The binder covered a mostly helical surface of a bacterial ABM domain-containing protein from an Acidimicrobiaceae bacterium, where acidic side chains lie among small and hydrophobic ones.

Target: MRFIQIIESEGDATQELADVQGYAEMARGDDTVKVERVTVCSDRNRPGVVVSIAEFASWESAKQNDEHEITQEASEAAPDGTTYRDLDVHGVVEIGD

Starting nanobody: QVQLVESGGGLVQAGGSLRLSCAASGSDPSYAAPGWYRQAPGKQRELVAAIFVRGMTFYADSVKGRFTISRDNAKNTVYLQMNSLKPGDTAVYYCNLKEYTEDSSDSYWGQGTQVTVSS

In silico complex, binder last:
């Protein structure tokens, strides 16, 4: 069952995207990094709120990824008030062509 | 145009310290991620330390606890404080700056500065 974590924090979406790009460069070729995609968003209704959507093959993969040093350092550096939503994906329905 | 100038390299005895500097021009530090790499003869260039755009730092395992990366955005300068130096730290050290836009990143390199650690 695929797994998604939604991360909500105060910040600048452009700076967060730059750091995600830097993380991805460091993770390239590293099989111990389990995150498959990160989507970085700003919230249209709440200025200064960044929403990041991290995708994993499973909850177990996400737990393994949490043990990675750079993930732990990023979590420790997260702004106060950062929230996490852990979601199991039950399916995807495509609408339209 | 982004330009990087390293300084502070030299010869030092094992156990000693050096501080490397990298003066940058032509970049916006709010969107730039600096780092230090090193390359010993016959080896591939390796990451030593980096600062993410939002300020988180990263270190190679071989230098953790001995090296400290920092930046002074007012001077657009990045530093590497190297303590407890070992002969295995001998290399050419390169300043690197990654500058991100929404669609791409560009990578800039300094000329390198030699660090030689004698036993």
């Amino acid at each position: 069952m695929r797994f998604i974590q939604i991360i909500e924090s105060e910040g600048d979406a452009t700076q967060e995207l730059a750091d995600v790009q830097g993380y991805a460069e460091m993770a390239r070729g590293d099989d111990t990094v389990k995150v498959e995609r990160v989507t970085v968003c700003s919230d249209r209704n709440r200025p200064g709120v960044v929403v990041s959507i991290a995708e994993f093959a499973s909850w177990e993969s996400a737990k393994q990824n949490d043990e990675h040093e750079i993930t732990q350092e990023a979590s420790e550096a997260a702004p106060d008030g950062t929230t996490y939503r852990d979601l199991d994906v039950h399916g995807v329905v495509e609408i339209g062509d | 145009q982004v330009q990087l100038v390293e300084s502070g390299g030299g010869l030092v005895q094992a156990g000693g310290s050096l501080r490397l500097s990298c003066a940058a021009s032509g970049s916006d530090p709010s969107y730039a991620a600096p780092g230090w790499y090193r390359q010993a003869p016959g080896k591939q260039r390796e990451l030593v330390a980096a600062i993410f755009v939002r300020g988180m730092t990263f270190y190679a395992d071989s230098v953790k606890g001995r090296f400290t990366i920092s930046r002074d955005n007012a001077k657009n300068t990045v530093y590497l404080q190297m303590n407890s130096l070992k002969p295995g730290d001998t290399a050419v050290y390169y300043c690197n700056l990654k500058e991100y836009t929404e669609d791409s990143s560009d990578s800039y390199w300094g000329q390198g500065t030699q660090v030689t650690v004698s036993s």

Numbering runs sequentially along each chain, not by an antibody scheme. All structures and binding outcomes here were computed, not measured. Every substitution was made in the binder, on the best design so far, called the current lead.

## Mutant 1: position 53

Val53Ala shortened a CDR2 side chain that lay against target Gln15 and Ala18, while its backbone hydrogen-bonded to Asp19. With this change, predicted engagement was impaired. No reliable pose emerged, but lost hydrophobic contact may have contributed.

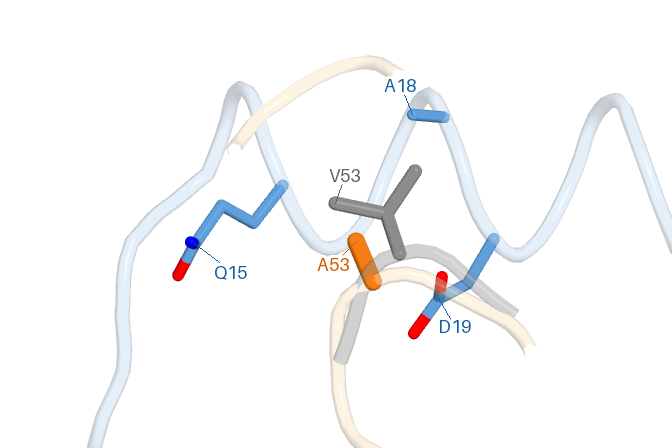
Val53Ala near target Gln15, Ala18 and Asp19, with the old side chain gray, the new one orange and the target blue. Each close-up shows one of several predicted models, with close polar atoms joined by dashes; the discussion ignores those that don't recur across predictions.

## Mutant 2: positions 52, 100, 104

In Phe52Tyr + Tyr100His + Ser104Phe, Phe52 had touched target Asp19, Tyr23, Met26 and Ile70, Tyr100 had met Ala18 and Gln21, and Ser104 had grazed Gln21. The trio was expected to weaken binding greatly. The pose was uncertain, though a hydroxyl might fit poorly among Phe52's largely nonpolar neighbours.

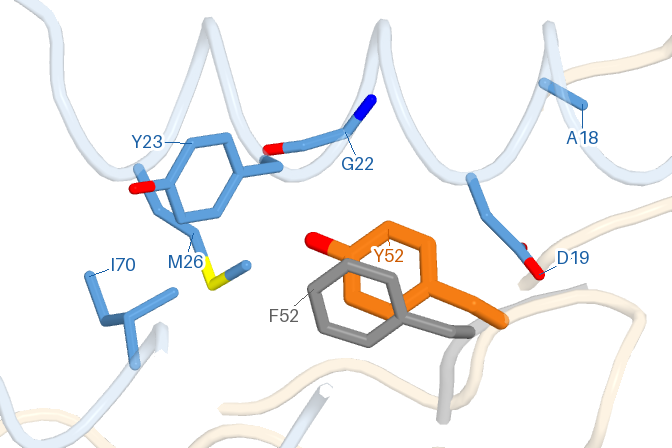
Phe52Tyr near target Ala18, Asp19, Gly22, Tyr23, Met26 and Ile70.

## Mutant 3: position 29

Pro29Leu replaced a CDR1 proline that had no lasting target contact. It weakened predicted binding and left no dependable pose. Contacts do not explain this; proline may have helped shape the loop.

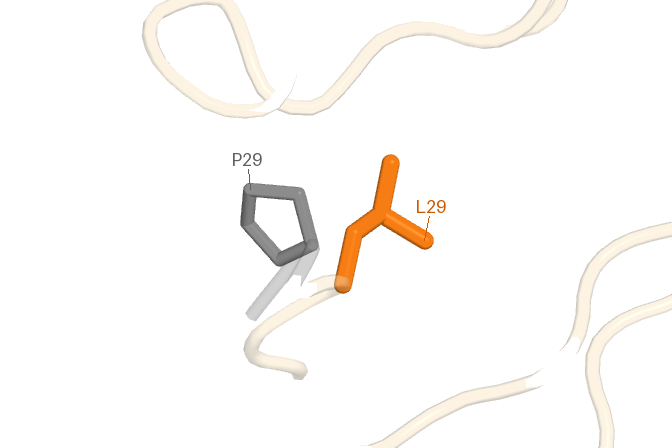
Pro29Leu, with no target residue close enough to draw.

## Mutant 4: position 58

Phe58Ile removed a CDR2 ring resting on target Met26 and Ile70. The modelled complex was about as tight as the current lead's, and the change was not kept. Ile58 held only Met26, while binder Tyr100 gained target Gly22. An aliphatic side chain apparently sufficed.

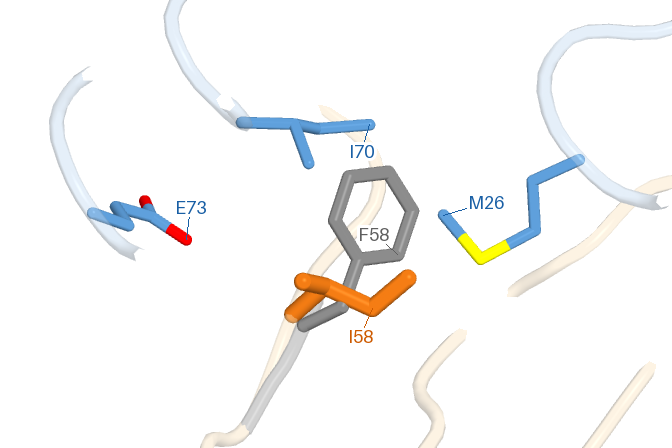
Phe58Ile near target Met26, Ile70 and Glu73.

## Mutant 5: positions 53, 58, 100

Val53Asn + Phe58Ile + Tyr100Leu altered side chains touching target Gln15 and Ala18, Met26 and Ile70, and Ala18 and Gln21, respectively. Binding dropped, per the model, with no trustworthy pose. Since Ile58 alone had been neutral, polar Asn53 or the lost tyrosine ring seemed likelier causes.

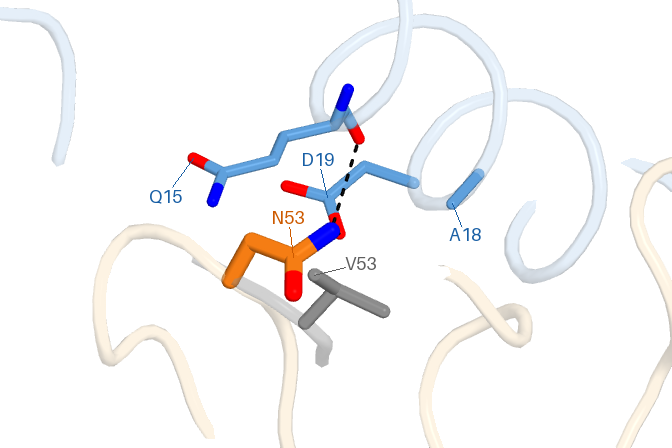
Val53Asn near target Gln15, Ala18 and Asp19.

## Mutant 6: positions 53, 57, 58

Val53Ile + Thr57Lys + Phe58Ile revisited Val53 and Phe58 and replaced a threonine that brushed target Glu73. Predicted engagement was enhanced, and this became the current lead. Ile53 kept target Gln15 and the Asp19 backbone bond, Ile58 kept Met26, and Lys57 merely brushed Glu73. No new contact explained the gain, although positive charge might suit this acidic surface.

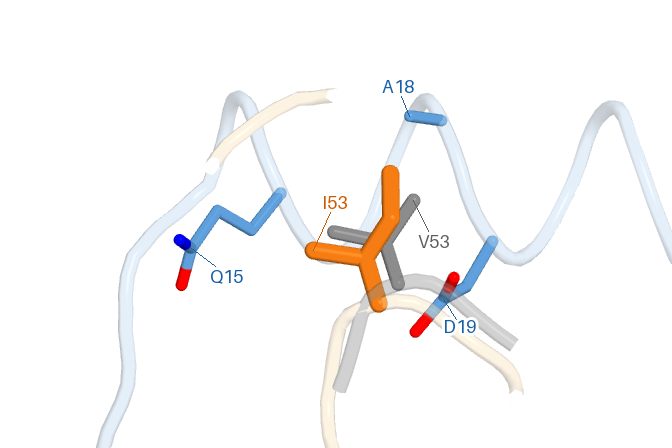
Val53Ile near target Gln15, Ala18 and Asp19.

## Mutant 7: positions 30, 31, 98

In Ser30Ala + Tyr31Trp + Lys98His, Ser30's backbone had bonded to target Gln15, Tyr31 had covered Thr14 and Gln15, and Lys98 had grazed Glu25. The set was expected to weaken binding sharply. No pose was convincing; the bulkier ring or the lost charge may have mattered.

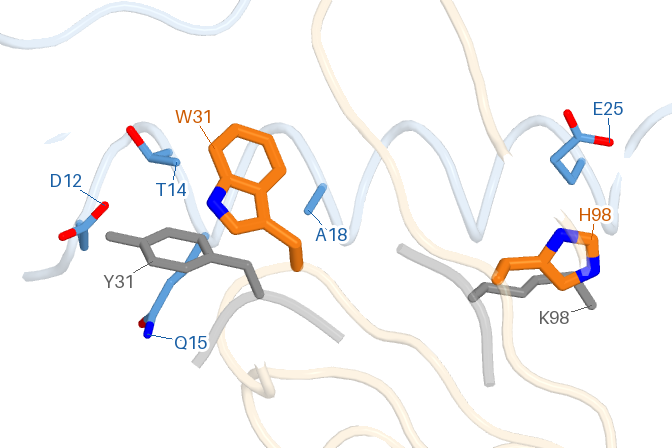
Tyr31Trp and Lys98His near target Asp12, Thr14, Gln15, Ala18 and Glu25.

## Mutant 8: positions 52, 101, 102

Phe52Arg + Thr101Ile + Glu102Thr replaced the ring on target Asp19, Tyr23 and Met26, a threonine whose backbone bonded to Gln21, and a glutamate skimming Leu17 and Gln21. It greatly weakened predicted binding, and the pose was unresolved. Placing a charge in Phe52's niche was plausibly costly.

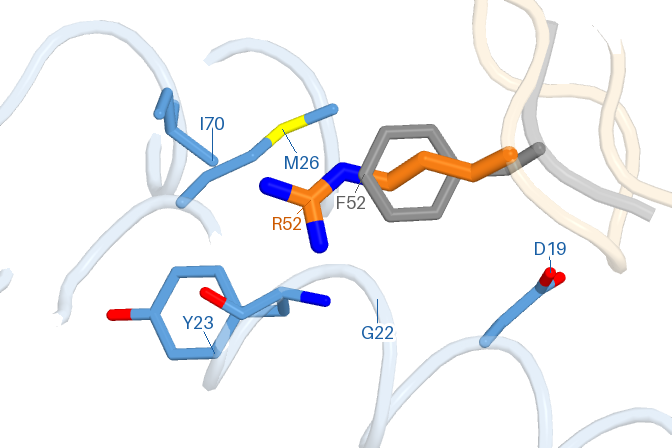
Phe52Arg, overlaid on the current lead's pose, near target Asp19, Gly22, Tyr23, Met26 and Ile70.

## Mutant 9: positions 52, 100, 104

Phe52Leu + Tyr100His + Ser104Gly changed that same ring, the tyrosine spanning target Ala18, Gln21, Gly22 and Glu25, and the serine near Gln21. The modelled complex was far looser than the current lead's and could not be placed reliably. Shrinking both aromatics probably sacrificed coverage of the helix.

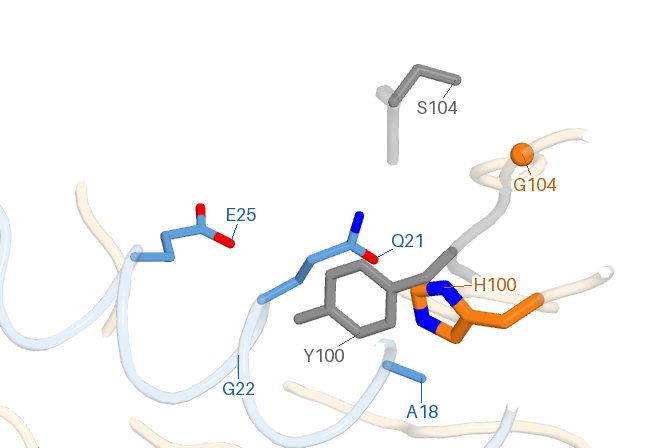
Tyr100His and Ser104Gly near target Ala18, Gln21, Gly22 and Glu25.

## Mutant 10: positions 53, 101, 105

In Ile53Thr + Thr101Leu + Ser105Ala, Ile53 had touched target Gln15, Thr101's backbone had bonded to Gln21, and Ser105 had hydrogen-bonded to Glu25. Computed binding dropped steeply, without a dependable pose. Added polarity at 53 or the lost serine hydroxyl could have been responsible.

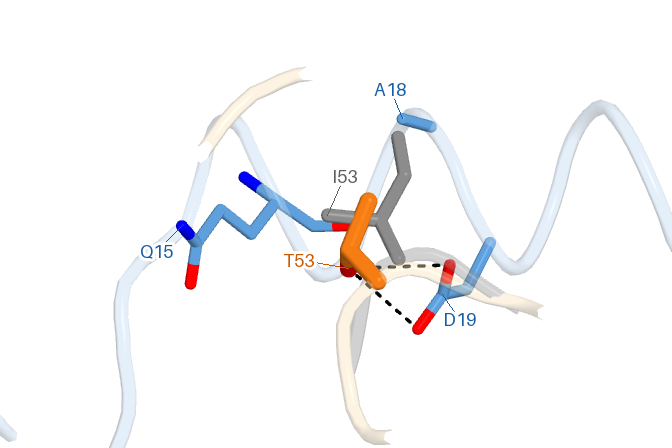
Ile53Thr near target Gln15, Ala18 and Asp19.

## Mutant 11: position 33

Ala33Ile enlarged a CDR1 residue with no stable target contact. Predicted engagement was enhanced, making this the current lead. Ile33 lightly met target Ala18, Asp19 and Gly22. Binder Phe52 gained target Gly22, Ile53 gained packing against Asp19, and Arg54 traded Gln15 for Pro79. The larger side chain probably filled a gap beside the helix.

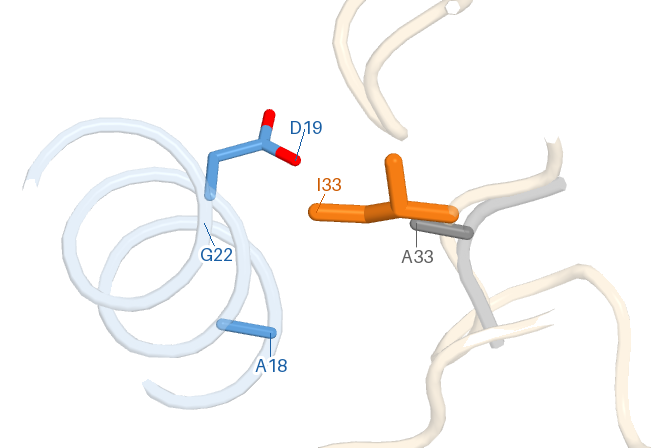
Ala33Ile near target Ala18, Asp19 and Gly22.

## Mutant 12: position 53

Ile53Ala trimmed a side chain lying against target Gln15 and Asp19. It was expected to weaken binding. Ala53 kept Gln15 and the backbone bond but no longer packed against Asp19, and binder Arg54 taking up that contact apparently did not compensate.

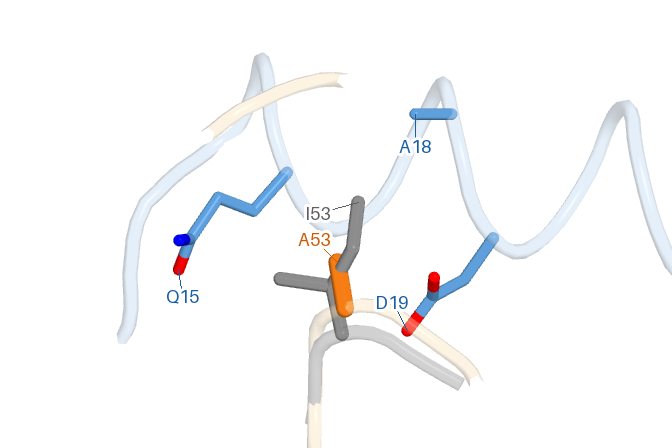
Ile53Ala near target Gln15, Ala18 and Asp19.

## Mutant 13: position 57

Lys57Leu removed a charge at the fringe of target Glu73. It had essentially no effect on predicted binding, and lysine stayed. Leu57 also just grazed Glu73. Binder Leu47 gained target Met26, Ile58 shifted from Met26 to Ile70, and Arg54 lost Pro79. The charge therefore seemed dispensable.

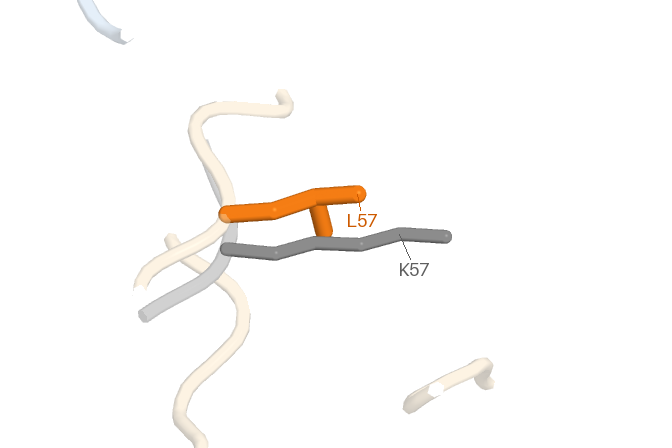
Lys57Leu, with no target residue close enough to draw.

## Mutant 14: positions 31, 55, 100

In Tyr31Ser + Gly55Tyr + Tyr100Trp, Tyr31 had covered target Thr14 and Gln15, Gly55 had skimmed Ala77, and Tyr100 had lain along the helix, hydrogen-bonding to Glu25. The modelled complex was much looser, its pose uncertain. Losing either tyrosine, or crowding the glycine site, could account for this.

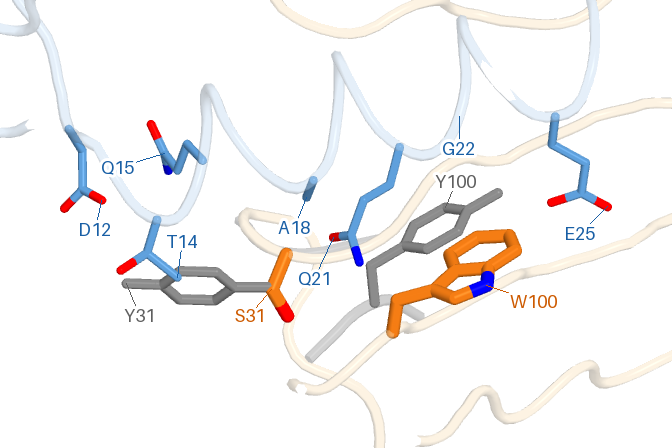
Tyr100Trp and Tyr31Ser, overlaid on the current lead's pose, near target Asp12, Thr14, Gln15, Ala18, Gln21, Gly22 and Glu25.

## Mutant 15: positions 29, 53, 101

Pro29Ile + Ile53Ala + Thr101Ser changed the noncontacting proline, the isoleucine on target Gln15 and Asp19, and a threonine now only grazing Gln21. Binding rose, per the model, and this became the current lead. Ile29 made no lasting contact, Ala53 kept target Gln15 and its backbone bond, and Ser101's backbone bonded to Gln21. Binder Arg54 exchanged target Pro79 for packing against Gln15 and Asp19. Since Ala53 alone had been unfavorable, the gain probably depended on its companions.

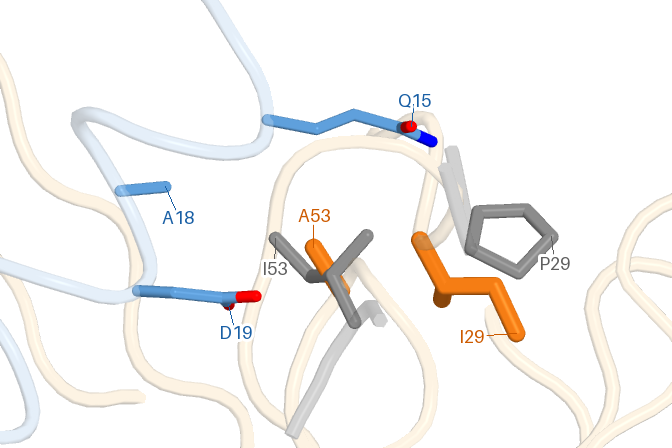
Ile53Ala and Pro29Ile near target Gln15, Ala18 and Asp19.

## Mutant 16: positions 31, 52, 54

In Tyr31Thr + Phe52Val + Arg54Phe, Tyr31 had covered target Thr14 and Gln15, and Phe52 had met Asp19, Gly22 and Met26. Arg54 had salt-bridged to target Glu16 and hydrogen-bonded to Ser9 and the Glu10 backbone. Predicted engagement was severely impaired, with no reliable pose. Phenylalanine cannot reproduce arginine's polar network, a likely contributor.

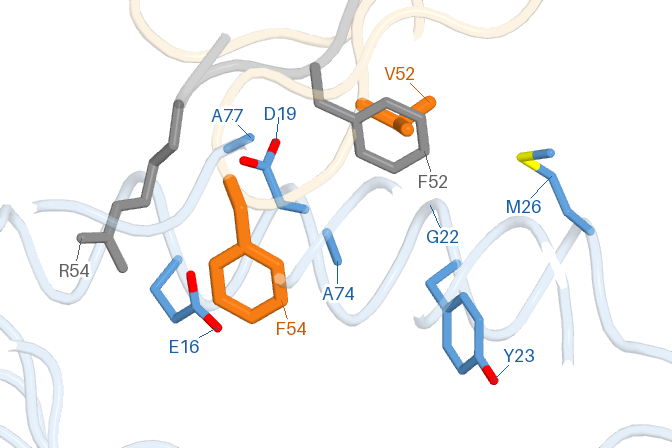
Arg54Phe and Phe52Val, overlaid on the current lead's pose, near target Glu16, Asp19, Gly22, Tyr23, Met26, Ala74 and Ala77.

## Mutant 17: position 31

Tyr31Thr alone removed the ring over target Thr14 and Gln15. It was expected to weaken binding. Thr31 retained only Thr14, suggesting that it was too short to cover Gln15.

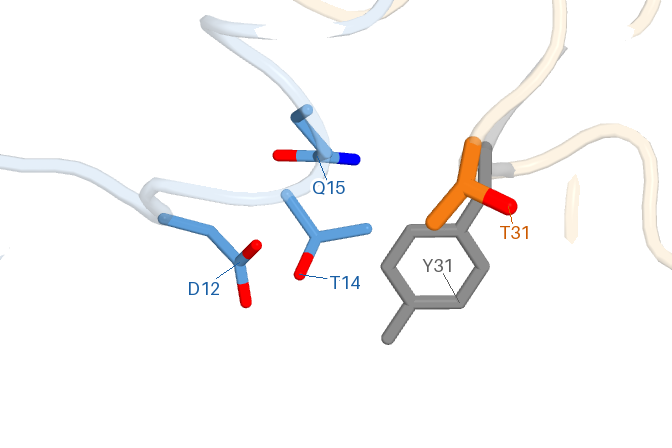
Tyr31Thr near target Asp12, Thr14 and Gln15.

## Mutant 18: positions 53, 98, 106

Ala53Val + Lys98Ala + Asp106Ala changed the alanine on target Gln15, the lysine grazing Glu25, and an aspartate without lasting contact. It greatly weakened predicted binding. Val53 gained packing against target Asp19 as Arg54 lost it, neither new alanine held a contact, and binder Tyr100 lost its bond to target Glu25. The charged residues may have helped organize CDR3.

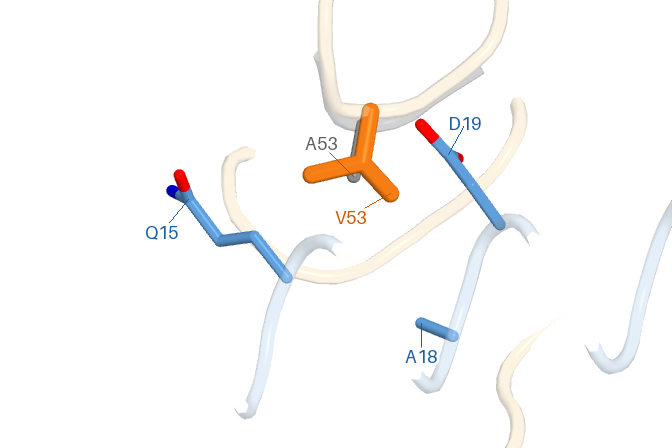
Ala53Val near target Gln15, Ala18 and Asp19.

## Mutant 19: positions 31, 58, 100

Tyr31Leu + Ile58Val + Tyr100Trp altered the residues on target Thr14 and Gln15, on Met26, and along Ala18, Gln21, Gly22 and Glu25. The modelled complex was looser than the current lead's. Val58 kept target Met26, but Leu31 lost Gln15, Trp100 lost Ala18 and the Glu25 bond, and Ser101 lost its Gln21 bond. A new salt bridge from binder Lys98 to target Glu25 apparently could not offset this.

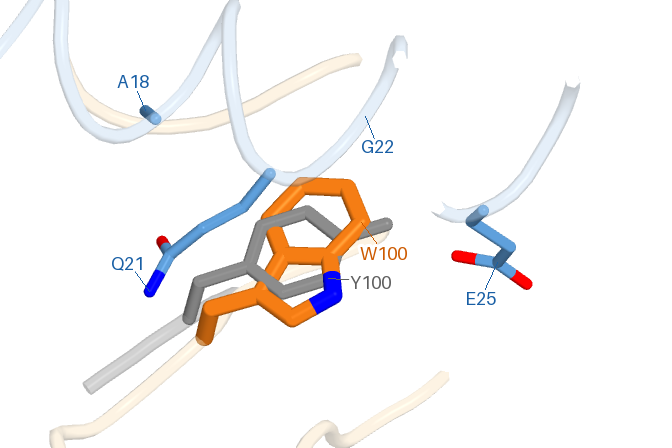
Tyr100Trp near target Ala18, Gln21, Gly22 and Glu25.

## What the target wants

The best design was mutant 15, carrying Pro29Ile + Ala33Ile + Val53Ala + Thr57Lys + Phe58Ile + Thr101Ser. Its predicted binding was far better than the starting design's, with moderate confidence in the interface.

Final nanobody: QVQLVESGGGLVQAGGSLRLSCAASGSDISYAIPGWYRQAPGKQRELVAAIFARGMKIYADSVKGRFTISRDNAKNTVYLQMNSLKPGDTAVYYCNLKEYSEDSSDSYWGQGTQVTVSS

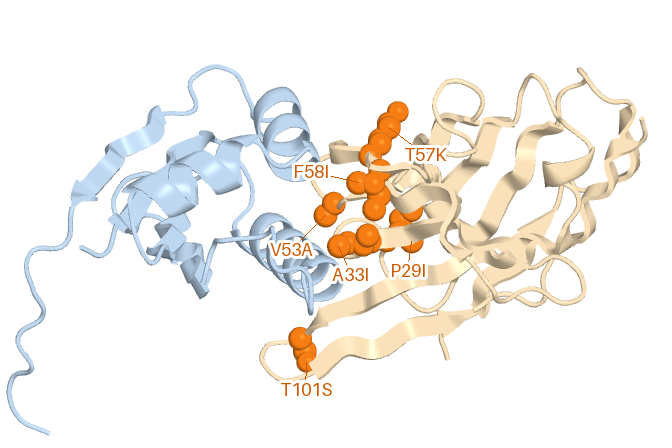
The final complex, with the target pale blue, the binder pale orange and the substituted side chains as orange spheres.

The predictions favored aromatic coverage of the target helix: binder Tyr31 over target Thr14 and Gln15, Phe52 against Asp19, Gly22 and Met26, and Tyr100 along Ala18 to Gly22, bonding to Glu25. Binder Arg54 supplied the polar network around target Glu16. Positions 52, 54 and 100 were changed only in combinations, so their individual importance remained an inference. Binder Met56, against the target's Ile70 to Ala77 stretch, and Lys64, paired with Glu69, went untested.

The predictions also favored isoleucine at binder position 33, a hydrophobic residue at 58 and a nonpolar one at 53, whose best size depended on context. Position 57 accepted lysine or leucine. They argued against shortening Tyr31 and, less directly, against replacing the other aromatic anchors, placing polar residues at 53, or removing Arg54 or Lys98.